The starting design is a 66-residue minibinder, an N-terminal loop followed by three helices, set against a largely helical site on a DUF4142 domain-containing protein from Aurantimonas sp. CSK15Z-1.

Target sequence: MFEIQSSKLALDKSQSSDVKKFAQHMVDDHSKAGDGLKQAVKQANDKVEVPAKLDNAHQKMLTRLQGLSGKKFDQAYWRMQRNGHDKTIALFQSYGDGGKDGPVRTFAQKTLPTLKQHREMISTMMHSS

Starting binder: MKPFKDMTKEERRELYKDALEYGGAALGEEFALAAYVILAFDDGESSEEALELMEEIAEEIRREEQ

Structure prediction before any mutation:
């Protein structure tokens, strides 16, 4: 949900073709990946819900991004995407290598190549800018 | 990256917090839920204990964003 919001915001506000290309890629890829991950999580533990306090923190991040424009928007978007991918790759790599067998570990292993591909795109496009 | 089983409790907690905060914001709530399930499933905590820890981490993130 929040990834779609931040990338749709980028599609709306950014004047950078690189940002728009990446944001469209994120919307396309993470719609499918999000559904698969949600199914794996529910299969492992059907009581899991995102806490309201975390949702509030993410909404504040989106509001800050929405308040920026031009190069400042693009820089904030790239940093958000870089930080998010780096931290998720760290978790999925670690869990895929040494976590307990189960549907979430399997999903982490299967999804990790896509996350790494996105991270390479971020690096390339941030360098080109 | 160090394998998950070789991490200390504190290293795992920071990994969870970072993923919940930045991964959830950039990638979507499903990725935050994955971090939560990893915490609950791999540490042997009950669903209730894992939820309590997730709420503590979420409150910490909320305070830092103010």
């Amino acid at each position: 949900m929040f990834e779609i919001q931040s990338s749709k915001l980028a599609l709306d506000k950014s004047q950078s073709s690189d940002v728009k290309k990446f944001a469209q890629h994120m919307v396309d890829d993470h719609s499918k990946a999000g559904d698969g991950l949600k199914q794996a999580v529910k299969q492992a533990n059907d009581k899991v819900e995102v806490p309201a306090k975390l949702d509030n923190a993410h909404q504040k991040m989106l509001t800050r991004l929405q308040g920026l424009s031009g190069k400042k928007f693009d820089q904030a978007y790239w940093r958000m995407q870089r930080n998010g991918h780096d931290k998720t790759i760290a978790l999925f790599q670690s869990y895929g290598d040494g976590g307990k067998d189960g549907p979430v570990r399997t999903f982490a292993q299967k999804t990790l190549p896509t996350l790494k591909q996105h991270r390479e795109m971020i690096s390339t496009m941030m360098h080109s800018s | 990256m160090k394998p998950f089983k070789d991490m200390t409790k504190e290293e795992r907690r920071e990994l969870y917090k970072d993923a919940l905060e930045y991964g959830g914001a950039a990638l979507g709530e499903e990725f935050a839920l994955a971090a939560y399930v990893i915490l609950a499933f791999d540490d042997g905590e009950s669903s209730e204990e894992a939820l309590e820890l997730m709420e503590e981490i979420a409150e910490e993130i909320r305070r830092e964003e103010q």

The binder's loop hydrogen-bonds to target S94. Helix 1 reaches target H58, K87, T88 and L91, helix 2 covers a hydrophobic surface including target L37, V41, V48 and V104, and helix 3 rests on target P51, K53 and L54. All complexes here are modeled, so structures and binding outcomes are predictions rather than measurements. Each step changes the parent sequence, the best binder so far, and is compared with it.

## Step 1: L20N, V37E, E65D

With L20N, V37E and E65D, the binder is predicted to grip the target far worse. In the parent, L20 contacts target L54, V37 sits among target V41, V48 and V104, and E65 forms a salt bridge with target R64. The variant cannot be placed reliably. Burying a charge among valines is a plausible cause, though the changes are not tested separately.

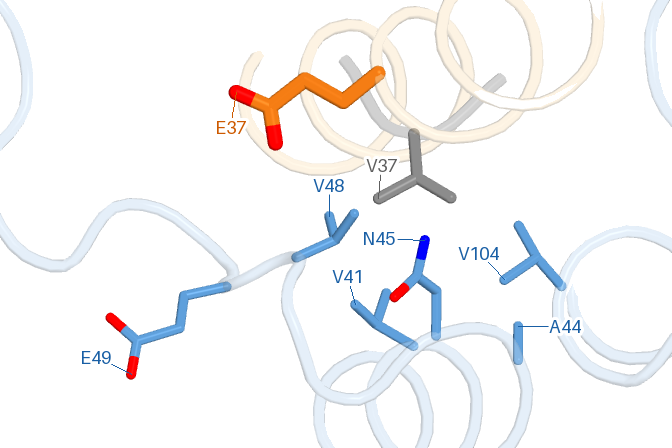
V37E near target V41, V48 and V104, with the old side chain gray, the new one orange and target residues blue. Here and below, any dashes link polar atoms that lie close in one sampled model; the discussion ignores those that don't recur across predictions.

## Step 2: L27R

Due to L27R, the modeled interaction is severely undermined. L27 lies against target H85 and T88, whereas the arginine variant has no dependable pose. A long, charged side chain probably fits poorly where leucine packs.

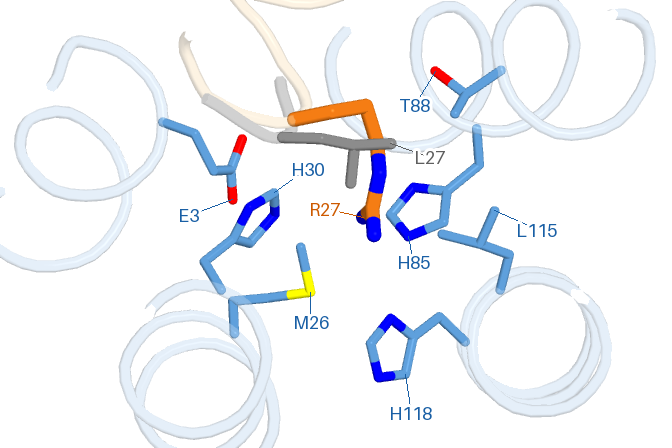
L27R beside target H30, H85, T88 and L115.

## Step 3: K2T, F4Q

Calculations indicate that K2T with F4Q strongly disfavors complex formation. Both original residues hydrogen-bond through their backbones to target S94, and F4 also contacts target Y95 and G98. The variant's placement is uncertain. Losing the ring may unseat the loop, although K2T could contribute.

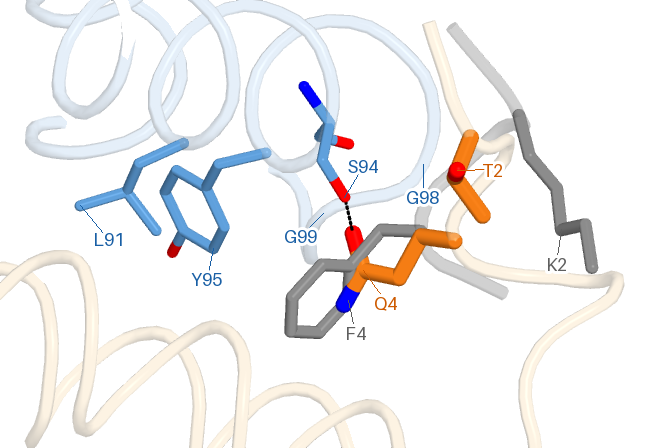
F4Q and K2T around target S94, Y95 and G98.

## Step 4: E21L

E21L, in binder helix 1, leaves predicted binding about as it is. Leucine keeps both the backbone hydrogen bond to target H58 and the contact with target M61, suggesting that the charge matters little. The change is not carried forward.

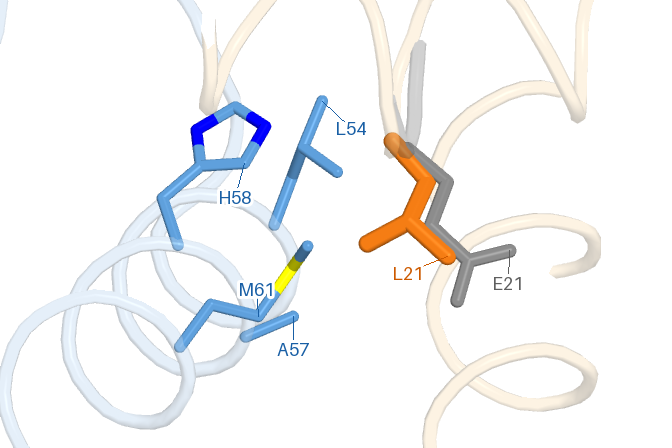
E21L alongside target H58 and M61.

## Step 5: L15F

L15F is expected to leave the binder holding the target far less tightly. L15 nestles against target A90 and L91, and with phenylalanine no trustworthy arrangement emerges. Both side chains are hydrophobic, so the ring's size or shape is the likelier problem.

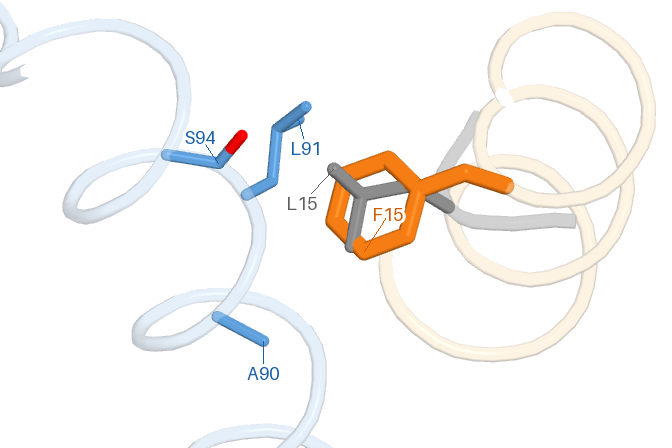
L15F next to target A90, L91 and S94.

## Step 6: G23A, A26G

With G23A and A26G, the computed grip is worse. G23 grazes target G84 and T88, while A26 meets target M80 and Q81. The new contacts are unresolved. Adding a methyl group at 23 could crowd the interface, and removing one at 26 could cost packing or helix stability.

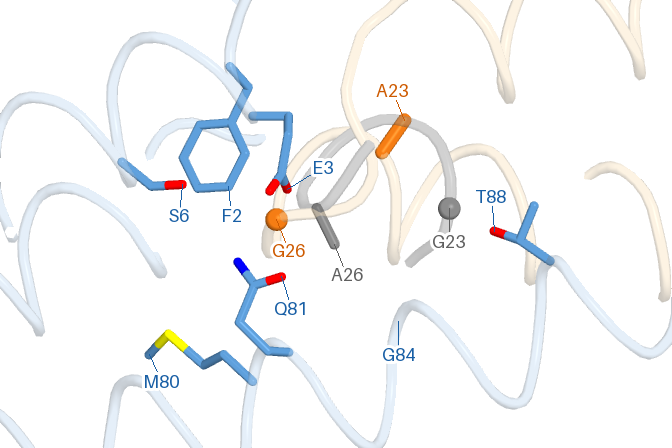
A26G and G23A near target M80, Q81, G84 and T88.

## Step 7: A19R, L20I, E59D

Due to A19R, L20I and E59D, the predicted interaction is undermined. A19 touches target L91, L20 touches target L54, and E59 pairs with target K53. The variant has no reliable pose. Arginine may suit the hydrophobic neighbor poorly, but altered branching at 20 or shorter reach at 59 could also matter.

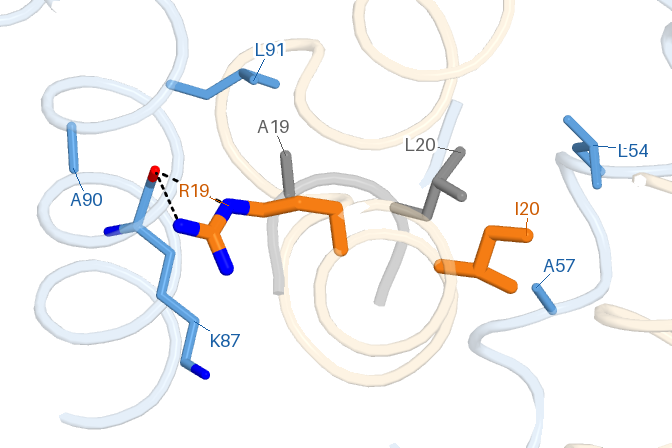
A19R and L20I with target L54, K87 and L91.

## Step 8: Y16M, L27Y

The calculations show Y16M with L27Y disfavoring the complex. M16 sits closer to target L91. Y27 keeps leucine's partners, adds target H30 and L115, and hydrogen-bonds to target H85. However, L20 loses target L54, and E21 loses target H58 and M61, so the local gains may come at the expense of helix 1's overall fit.

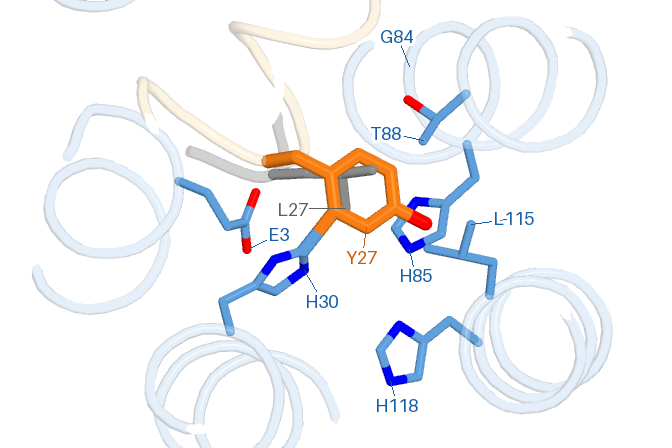
L27Y among target H30, H85, T88 and L115.

## Step 9: A58K

A58K, in binder helix 3, weakens predicted binding. Alanine tucks against target P51, K53 and L54, whereas lysine meets target D55. The binder shifts, separating L15 from target A90 and A19 from target L91. The longer side chain apparently disturbs packing well beyond its own position.

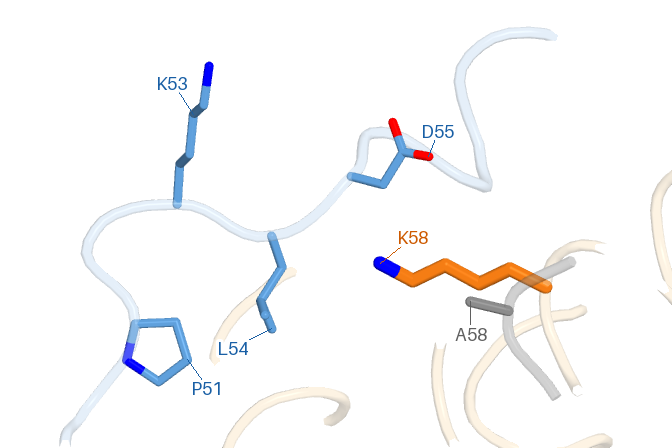
A58K beside target P51, K53, L54 and D55.

## Step 10: F31I

F31I is predicted to leave the binder holding the target more tightly. F31 contacts target H30, T88 and F92, and isoleucine keeps only T88. Meanwhile, the backbones of A25 and L27 gain hydrogen bonds to target S6 and H30, respectively. The smaller side chain may let this region settle differently. This variant becomes the parent sequence.

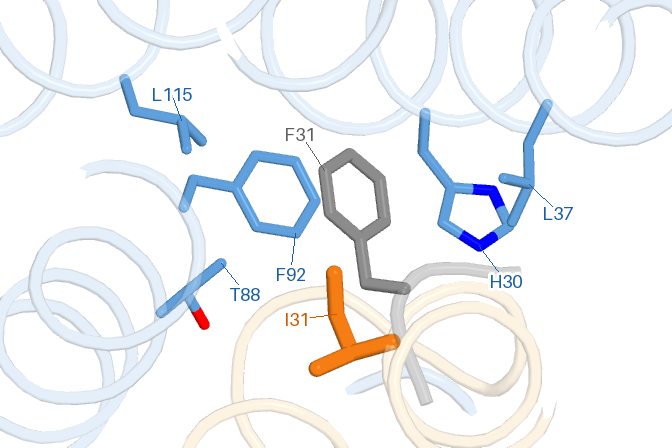
F31I near target H30, T88 and F92.

## Step 11: G28A, A58F

With G28A and A58F, the modeled binder grips worse. A28 presses on target E3 and H30, where glycine makes little contact, and position 58 trades its current partner, target D55, for target L54 and A57. L27 loses its hydrogen bond to target H30. Added bulk at either position could be responsible.

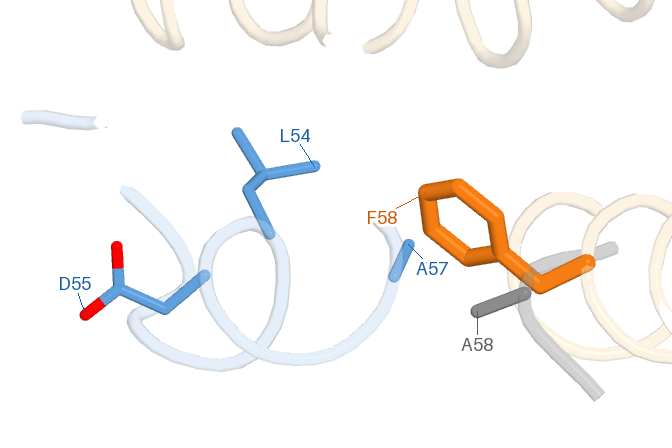
A58F next to target L54, D55 and A57.

## Step 12: I38A

Due to I38A, the computed interaction is undermined. Isoleucine spans target L91 and Y95, but alanine reaches only Y95, probably leaving this hydrophobic patch underfilled.

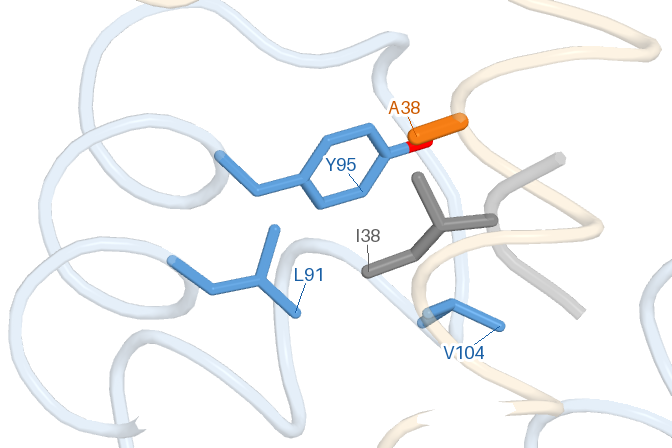
I38A with target L91, Y95 and V104.

## Step 13: L20V, Y22N, F41Y

Calculations indicate that L20V, Y22N and F41Y together strongly disfavor the complex. V20 gains a backbone hydrogen bond to target H58, while N22 loses target M61. Y41 gives up target V48 and V104 for hydrogen bonds to target A44 and N45. The new polar contacts seem not to repay the lost hydrophobic packing, though no single change can be blamed.

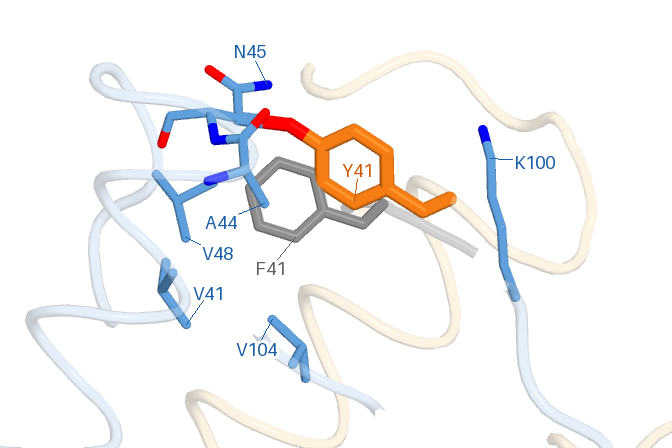
F41Y among target A44, N45, V48 and V104.

## Step 14: K5D, D18N, A35L

K5D, D18N and A35L in the binder strengthen predicted binding. D5 retains the backbone hydrogen bond with target G98, and N18 stays against target K87 without the former salt bridge. L35 packs against target L91, which alanine only brushes, and D42 gains a hydrogen bond to target Y95. Better filling at 35 is a plausible but unisolated cause. All three changes join the parent sequence.

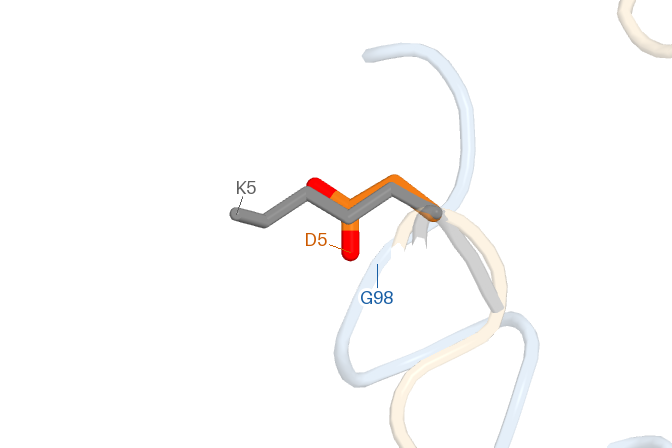
K5D beside target G98.

## Step 15: E65Q

E65Q is expected to leave binding about as tight. Both side chains rest on target K60, and Q65 adds a backbone hydrogen bond to it. The charge appears dispensable, and the parent sequence stays unchanged.

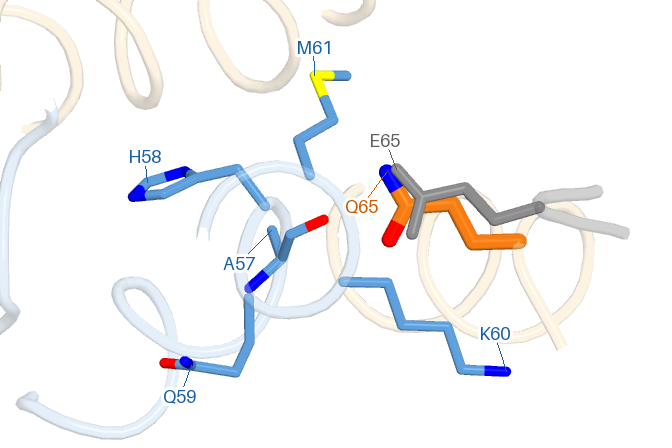
E65Q near target A57, K60 and M61.

## Step 16: L15V, Y22F, E65Q

With L15V, Y22F and E65Q, the predicted grip is worse. V15 keeps target L91 but loses A90, F22 keeps target N83 and K87 but loses M61, and Q65 remains on target K60. Since E65Q alone is neutral, suspicion falls on the shorter side chain at 15, the missing hydroxyl at 22, or both.

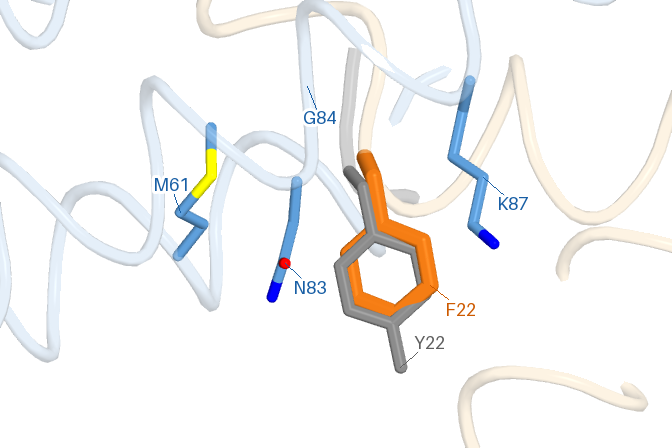
Y22F alongside target M61, N83 and K87.

## Step 17: F4Y, L33I

Due to F4Y and L33I, the modeled interaction is reinforced. Y4 preserves the backbone hydrogen bonds to target S94 and the packing against target Y95, G98 and G99. I33 keeps target L37 and V50 and adds target K38. These modest differences do not clearly explain the gain. Both changes are kept.

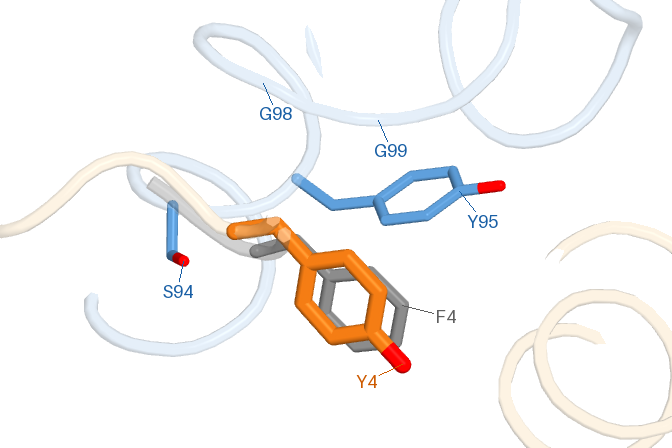
F4Y with target S94, Y95, G98 and G99.

## The resulting design

The best design carries F4Y, K5D, D18N, F31I, L33I and A35L. It is predicted to bind far better than the start, and its interface is modeled with confidence.

Final binder: MKPYDDMTKEERRELYKNALEYGGAALGEEIAIALYVILAFDDGESSEEALELMEEIAEEIRREEQ

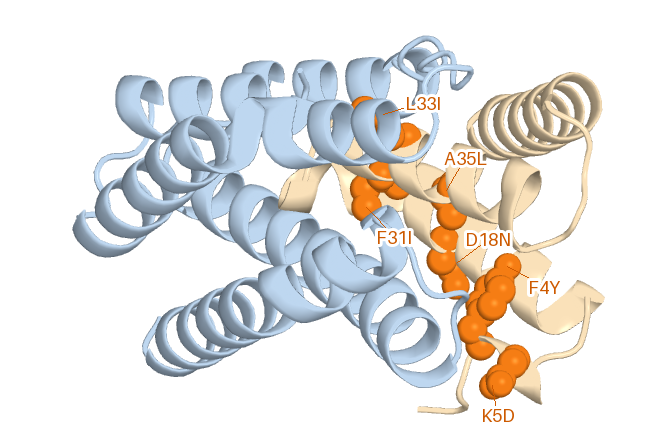
The whole final complex, with the target pale blue, the binder pale orange and side chains that differ from the start as orange spheres.

The predictions favor a largely hydrophobic interface with closely matched side-chain sizes. Single changes give the clearest guidance: leucine at binder position 15 against target A90 and L91, leucine at 27 and isoleucine at 31 against target T88, and isoleucine rather than alanine at 38 beside target Y95.

Combined changes point more tentatively to an aromatic ring at binder position 4, in a loop whose backbone bonds to target S94 and G98. They also support Y22 against target N83 and K87, and a nonpolar helix 2 face of I33, L35, V37 and F41. Charge at binder positions 21 and 65 appears optional.

The predictions argue against arginine at 27, phenylalanine at 15 and lysine at 58, and less directly against a charge at 37 or a ring at 58. They give no support to adding hydrogen bonds at the cost of existing hydrophobic packing.